The target is the N-terminal domain of the TnsA endonuclease from Paenibacillus: MYSPIKKVKNEMGRNRFFVFSRRLNREVRLYNSLQYDHWVLTESDISVMSYCERPLKINIPIAGKVVETVFDMWIKSESEEKFVFIRYSYEIDPDNKRSSEQAIEEMYAQKIWCAENNKTHCVLTEENIRYNPTIIANKKTLIPFFTPLSDIKPEVYELIYRSALNGPMTVRDLEKSIQSKNHPVIIRNSIFALILHGILTFNQDQDLLCGLTEVKLNV

The starting design is a minibinder of 64 residues: MEKEFKKVIKKLLKEFLKYEDFTMDQLFSSFYYDFHSEFGNDDEEAYDEFIDIFMEMLEEELKR

Predicted complex (target, then binder):
């Protein structure tokens, strides 16, 4: 639905993150580590149907001037559609001496536009995005292996599923239990893809994903 | 510790080289995964050393 805006005012001196989205099948360009962490959460969330970074620039008249701002993300899932504004919490706290008047003004302009257009506005900070660094680390491990369910080899899927029916087991033991002609990398890729799709689950809030991590069927 | 790091790196590289159809983000994700599998360590400084050793090994191979 949206295409990313390429020319962003006053962004030339910032760090740049160039990532490849397997879900969008294209490069995504982000400008700070907080946006990158949010992207990791979005890319790994299979309930998200589509998303676009910097989807829309708006101009809102406020108190005798026009505020120009660009949303950081547009996200569509089955149940909702939202426009996202991503800043560090100190930037948008008016009681903080390091707050940004521009960021607060942009947030207000975006809230007005969303209200006028019957859209959901979502303001996210490090408190929302980074509340659990273990989850972020696990998602970063998994997203390079995203594969649509239809692309997972059916015989590998069946072998993983049958092994996991016996109860929770470590990823390493699951790999060992699968007797297949397929290369071991394909087997691990399939396991990670099944975790991303929610077929397999683990204690991702508490445990880093590694060979000793226990996984189980989520059905 | 360097000797044990090299052993894990060599094993992982051997697997990936057999599979020709991988990406660099998949490789580095697998380094992170295997480091924690083998050492149970979430110390970012130790992982940085693990990666530095890999980069040194790669540079030596490219010079040959």
């Amino acid at each position: 639905m949206y295409s990313p805006i390429k020319k962003v005012k006053n962004e030339m001196g910032r760090n740049r993150f160039f990532v490849f989205s397997r879900r969008l099948n294209r490069e995504v360009r982000l400008y700070n580590s907080l946006q990158y962490d949010h992207w990791v959460l979005t890319e790994s969330d299979i309930s998200v149907m589509s998303y676009c970074e910097r989807p829309l620039k708006i101009n809102i008249p406020i108190a005798g001037k026009v505020v120009e701002t660009v949303f950081d993300m547009w996200i569509k899932s089955e149940s909702e559609e939202k426009f996202v504004f991503i800043r560090y919490s100190y930037e948008i706290d008016p009681d903080n001496k390091r707050s940004s008047e521009q960021a607060i003004e942009e947030m207000y302009a975006q809230k007005i536009w969303c209200a006028e257009n019957n859209k959901t506005h979502c303001v996210l900070t490090e408190e929302n995005i980074r509340y659990n660094p273990t989850i972020i680390a696990n998602k970063k491990t998994l997203i390079p292996f995203f594969t649509p369910l239809s692309d997972i080899k059916p015989e590998v899927y069946e072998l993983i599923y049958r092994s996991a029916l016996n109860g929770p087991m470590t990823v390493r033991d699951l790999e060992k239990s699968i007797q297949s002609k397929n290369h071991p990398v394909i087997i691990r890729n399939s396991i990670f893809a099944l975790i991303l799709h929610g077929i397999l689950t683990f204690n991702q809030d508490q445990d880093l994903l590694c060979g000793l991590t226990e996984v189980k069927l989520n059905v | 510790m360097e000797k044990e790091f090299k052993k894990v790196i060599k094993k992982l590289l051997k697997e990936f080289l057999k599979y020709e159809d991988f990406t660099m983000d998949q490789l580095f994700s697998s380094f992170y995964y295997d480091f924690h599998s083998e050492f149970g360590n979430d110390d970012e400084e130790a992982y940085d050393e693990f990666i530095d050793i890999f980069m040194e090994m790669l540079e030596e191979e490219l010079k040959r």

All structures and outcomes here come from prediction rather than measurement, so real binding may differ.

The binder meets the site mainly through its second helix. There, Y33 lies among target residues R188, F192, L209, C210 and G211, while D25, Q26 and S29 follow the target's T141, P144 and F145. The binder's D25, D34 and E38 form salt bridges with the target's R22, R188 and R172, respectively. In the loop before this helix, Y19 rests against target H183, V185 and I186.

The first variant combines K18M in helix 1 with S29T in helix 2, and it ranks far lower than the start. K18 only grazes target H183, whereas S29 sits against target T141 and hydrogen-bonds to its backbone. Threonine's extra methyl group may crowd that close fit, but the variant has no reliable predicted placement, and either mutation could be responsible.

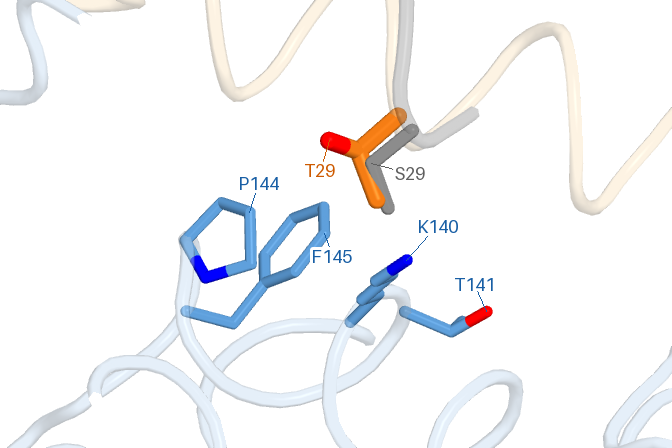
S29T beside target K140, T141, P144 and F145, with the old side chain in gray, the new one in orange and target residues in blue. Dashes in these pictures mark polar contacts in a single prediction; the text follows the consensus of the predictions, so the two can differ.

With F16Y in helix 1 and S37T in helix 2, the modelled interaction gets stronger. F16 has no steady contact, while Y16 brushes target V185 and R188. T37 keeps serine's hydrogen bond to the backbone of target G211 and adds packing against it. These gains may outweigh the loss of the salt bridge from binder E38 to target R172. Both mutations are carried forward.

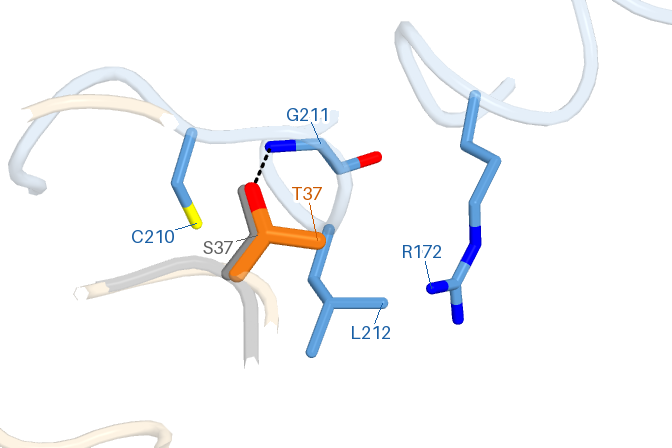
S37T with target R172, C210, G211 and L212.

Y33W and H36F, both in helix 2, are expected to hurt badly relative to the best design so far. Y33 occupies the pocket by target F192 and hydrogen-bonds to the backbone of G211, and binder H36 leans on target L208. The variant cannot be placed with confidence. Tryptophan may be too bulky for the pocket, although H36F could also contribute.

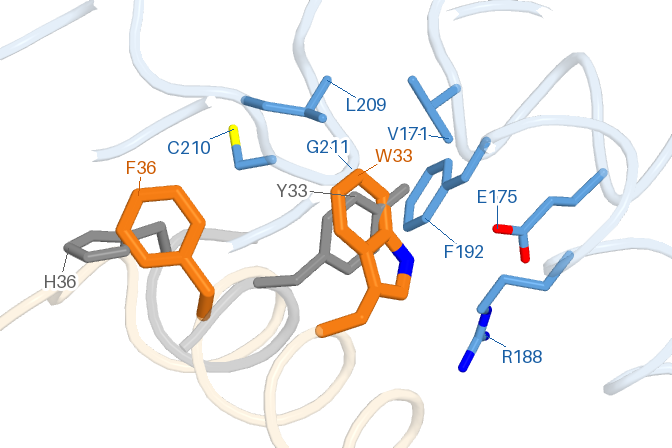
Y33W and H36F among target residues including V171, R188, F192 and L209.

Making helix 2 more hydrophobic with D25L, Q26M and H36L gives a much weaker modelled interaction. Beforehand, D25 touches target P144, H36 touches target L208, and Q26 lies against target P144 and F145 while hydrogen-bonding to the P144 backbone. Methionine's side chain cannot donate that bond, which may be one reason no dependable pose emerges.

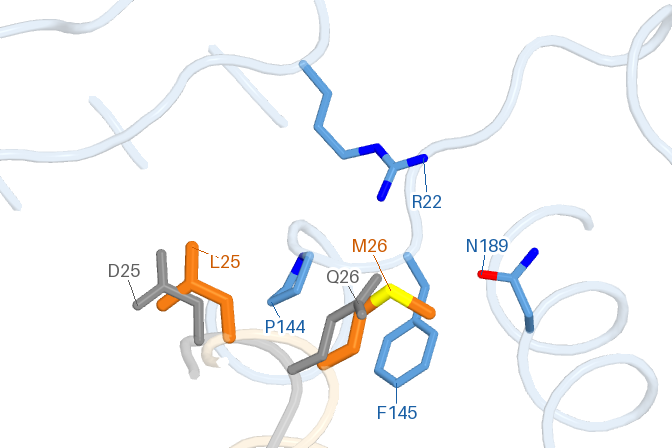
Q26M and D25L near target R22, P144, F145 and N189.

Pairing Q26M with the loop mutation F22W ranks far lower. The binder shifts on the target. F22 lies against target F145 and V185, but W22 only skims H183, and M26 moves from the target's P144 to its H183, V185 and I186. Some contacts form elsewhere, yet binder D25 and S29 lose their packing on target P144 and T141. New contacts do not necessarily repay those they displace.

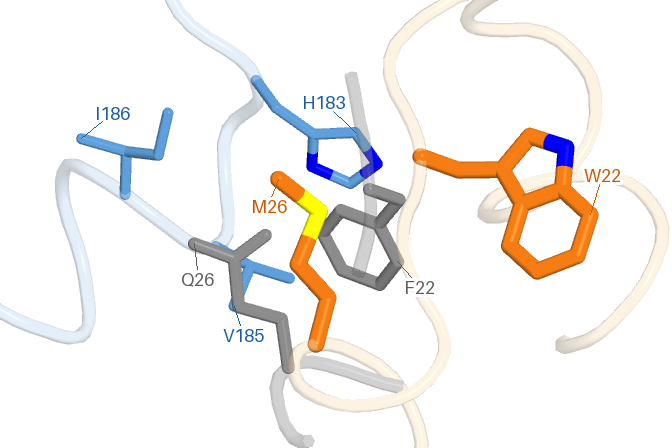
Q26M and F22W by target H183, V185 and I186, with the old binder laid onto the new pose.

E15F in helix 1, together with D25Y and Y33F, weakens the modelled interaction sharply. E15 is only in glancing contact with target H183, and D25 sits against target P144. Both acids become large aromatics, while binder position 33 loses the hydroxyl that bonds to target G211. With no trustworthy pose, the damage cannot be traced to one change.

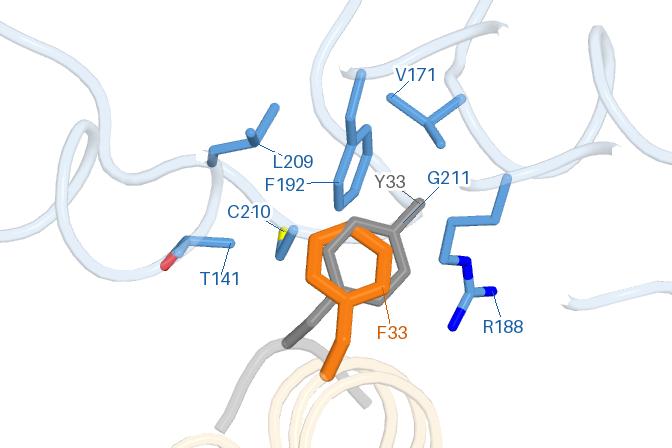
Y33F surrounded by target residues including T141, R188, F192 and G211.

The combination of K18Q, S29E and Y33K is expected to hurt greatly, and its docking is uncertain. K18 has little contact to lose. However, S29, which in the best design so far bonds to the backbone of target K140, becomes larger and charged. Lysine at binder position 33 also brings a charge, probably a poor substitute for a ring beside target F192 and L209.

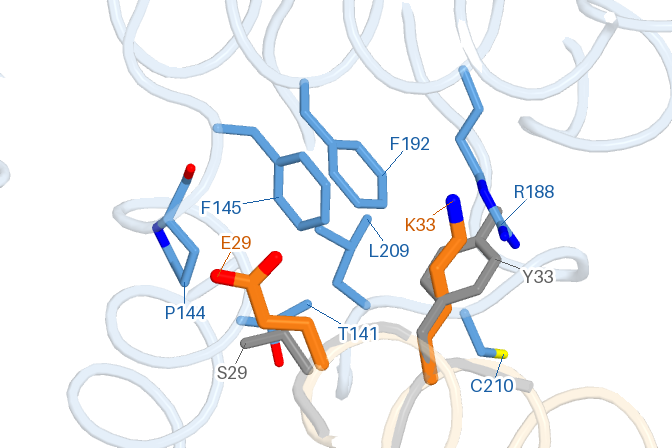
Y33K and S29E laid onto the earlier design's pose, near target T141, F145, R188 and F192.

A variant with three new amides, D25N, Q26N and Y33Q, ranks far below the best design so far. It finds no convincing position on the target. N25 gives up a charge beside target P144, and N26 may be too short to reach the backbone there as glutamine does. Q33 lacks the broad ring that tyrosine sets against target R188 and F192.

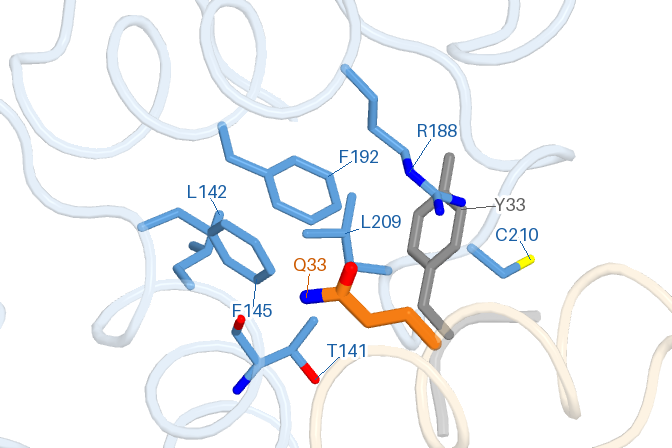
Y33Q overlaid on the earlier design's pose, with target T141, R188, F192 and L209.

Introducing arginines through Y19R and D34R makes the modelled interaction far weaker. Y19 covers the hydrophobic target residues V185 and I186, and D34 pairs with target R188. The new contacts cannot be read reliably, but putting a charge on a nonpolar patch and turning an attraction into a repulsion are both plausible costs.

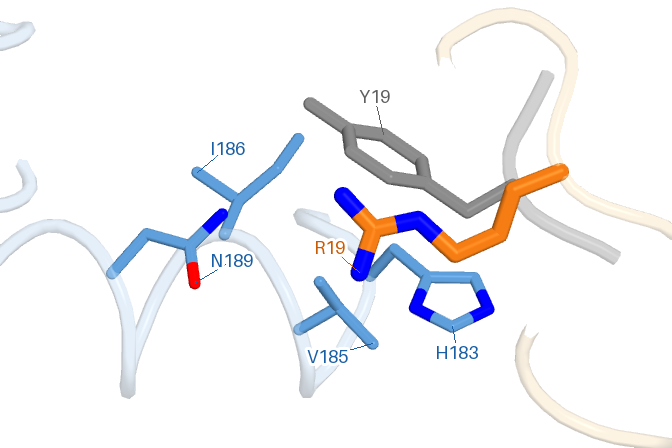
Y19R laid onto the earlier design's pose, beside target H183, V185, I186 and N189.

E20K, Y33F and R64K together rank lower. The binder's loop positions 20 and 64 make no steady target contact before or after. F33 stays in the pocket and gains target V171, but loses contact with T141 and the hydrogen bond to G211. The drop could come from that exchange or from the loop mutations, one of which reverses a charge.

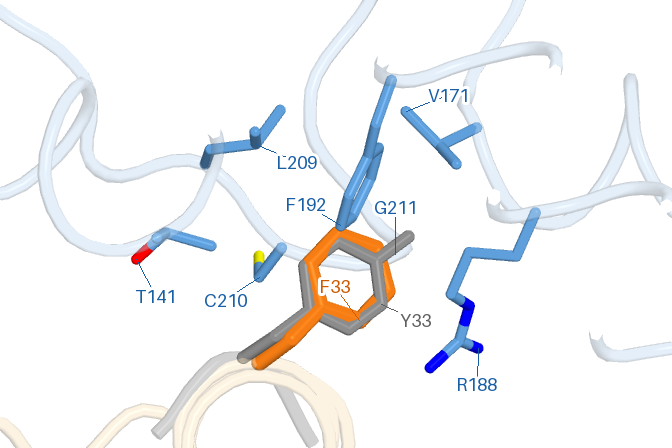
Y33F with target residues including T141, V171, F192 and G211.

When Y16Q, Y33R and T37V are combined, the modelled interaction weakens greatly and no clear pose remains. Y16's light touch on target V185 and R188 seems a small stake. Valine, though, lacks the hydroxyl that T37 can offer the backbone of target G211, and R33 would bring a positive charge next to target R188.

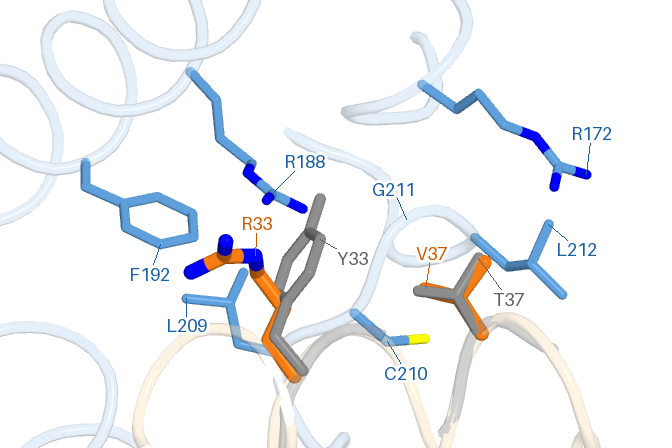
Y33R and T37V superposed on the earlier design's pose, near target R172, R188, F192 and G211.

S29Q with Y33H is expected to hurt severely. Glutamine needs more room than S29 takes against target T141, and histidine is smaller and more polar than the tyrosine beside target F192. The binder's placement is uncertain, so a poor fit at either position is only an inference.

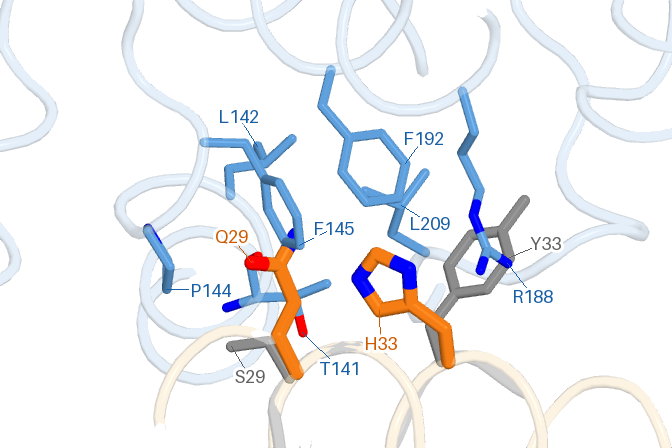
Y33H and S29Q laid onto the earlier design's pose, with target T141, P144, F145 and F192.

The variant carrying E15D, Y33F and A46L ranks higher. Where E15 grazes target H183, D15 settles against P184. F33 again trades target T141 and the G211 hydrogen bond for V171, and binder S29 gains contact with target F145. Position 46, in the binder's third helix, has no steady target contact as either residue. Y33F has now appeared in both higher- and lower-ranked variants, suggesting that the hydroxyl is dispensable and that the accompanying mutations matter. All three are kept.

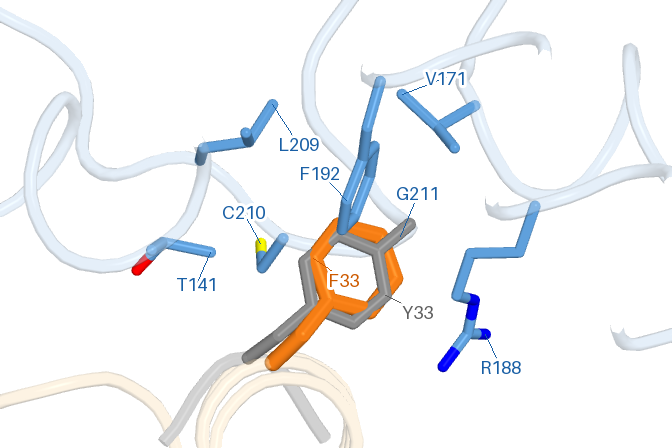
Y33F amid target residues including V171, R188, F192, L209 and C210.

Y19T, D25N and Q26E leave the modelled interaction much weaker, and the pose moves. T19 loses tyrosine's contacts with target H183, V185 and I186. N25 gives up the salt bridge to target R22 and hardly reaches P144. E26 pairs with target R22 instead, abandoning P144 and F145, while binder T23 loses its hydrogen bond to that arginine. The replacement salt bridge apparently cannot offset these losses.

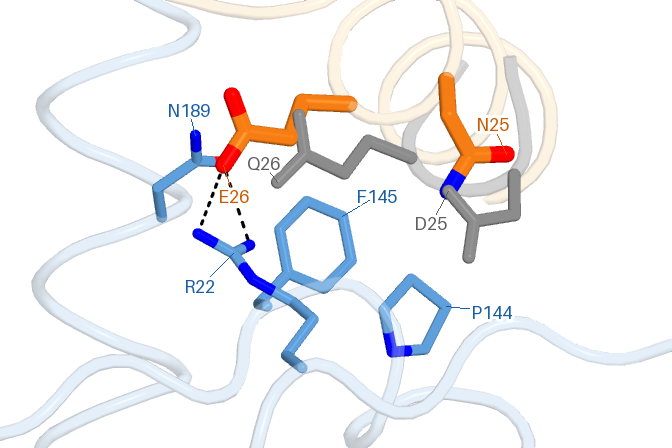
Q26E and D25N beside target R22, P144, F145 and N189.

In helix 2, the set Y32D, D34Q and H36A is expected to hurt. D32 loses tyrosine's faint contacts with target A137, T141 and L208, while A36 still reaches target L208 as histidine does. The clearest loss is the salt bridge from D34 to target R188, which neutral Q34 merely brushes. That is a likely cause, though it is not tested alone.

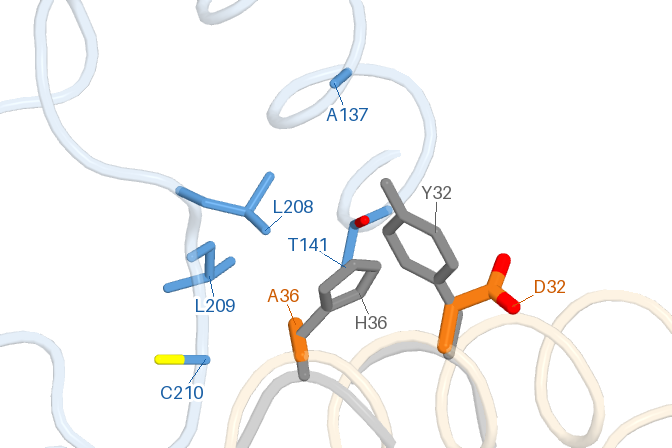
H36A and Y32D near target A137, T141, L208, L209 and C210.

The loop mutation T23I, combined with F33Q, ranks far lower and yields no reliable pose. Isoleucine has no hydroxyl to continue T23's hydrogen bond with target R22. Glutamine puts a flexible, polar side chain where F33 meets target V171, F192 and L209, probably sacrificing hydrophobic packing.

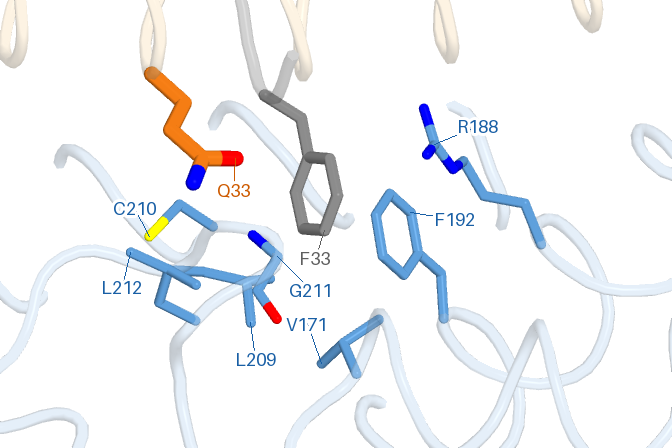
F33Q overlaid on the earlier design's pose, among target V171, R188, F192 and L209.

After Y19I, Q26V and D34N, the modelled interaction is far weaker and the binder's position is unclear. Isoleucine is hydrophobic but may not span target H183, V185 and I186 as Y19 does. Valine cannot reproduce Q26's hydrogen bond to target P144, and asparagine lacks the charge that D34 offers target R188. Any of these could contribute.

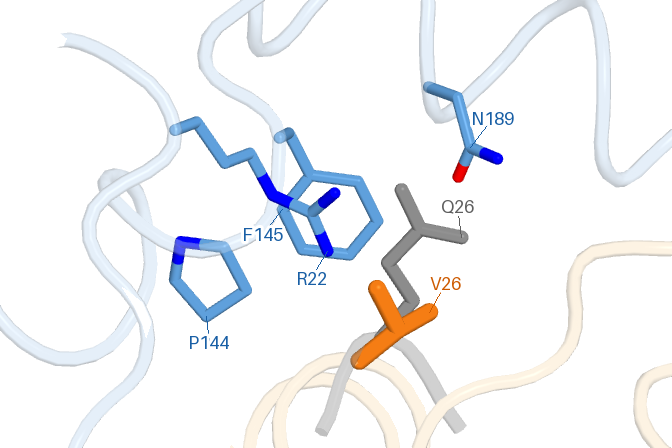
Q26V with target R22, P144, F145 and N189.

K18S, F31A and N41K together are expected to help. In the best design so far, K18 has no steady contact, whereas the shorter S18 hydrogen-bonds to target H183. Position 31 in helix 2 has no steady target contact either way, and K41, in a loop, loses N41's packing against target L208. Elsewhere, binder S30 gains a hydrogen bond to target R188 and E38 regains its salt bridge with target R172, although S29 leaves target F145. The added polar contacts may explain the gain, and all three mutations are kept.

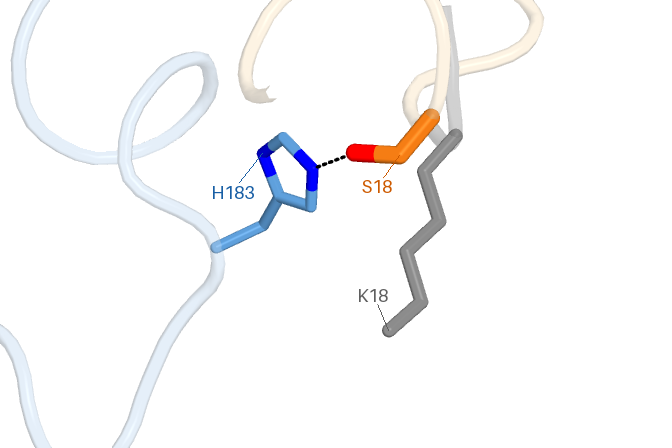
K18S beside target H183.

This variant is the best overall. It carries E15D, F16Y, K18S, F31A, Y33F, S37T, N41K and A46L, ranks far higher than the start, and has a confidently predicted interface.

Its sequence is: MEKEFKKVIKKLLKDYLSYEDFTMDQLFSSAYFDFHTEFGKDDEELYDEFIDIFMEMLEEELKR

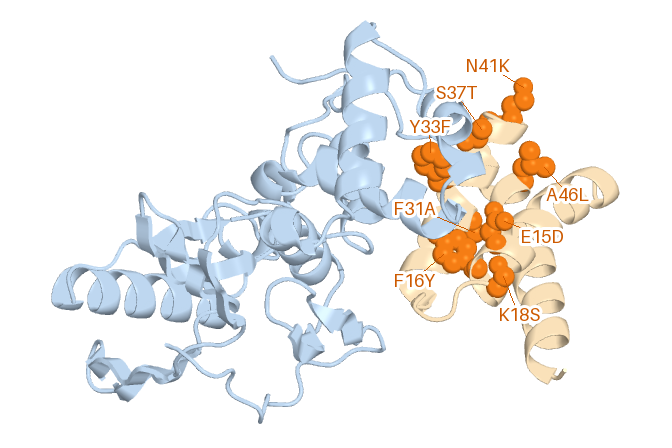
The whole final complex, with the target in pale blue, the binder in pale orange and side chains that differ from the start as orange spheres.

For this target, the predictions favor a binder with two aromatic anchors. Position 33 suits phenylalanine or tyrosine, packed among target R188, F192 and L209 to G211, and position 19 suits a tyrosine across target H183, V185 and I186. Around these, the favored design reaches the target's backbone with polar side chains: glutamine at 26 for P144, a small serine at 29 for T141, and threonine at 37 for G211. Acids at binder positions 25, 34 and 38 match target R22, R188 and R172. The hydroxyl-bearing S18, T23 and S30 add hydrogen bonds to target H183, R22 and R188, while D15, Y16, Y32 and H36 supply packing at the edges.

The predictions disfavor variants that put a charged residue, glutamine, histidine or tryptophan at binder position 33, remove the ring at 19, enlarge 29, replace Q26, or take the negative charge from 25 or 34. Since every variant changes several residues, these are patterns across combinations rather than isolated effects. Taken together, they favor keeping the aromatic anchors and the acids facing the target's arginines, and refining the surrounding contacts with modest changes in side chain shape and polarity.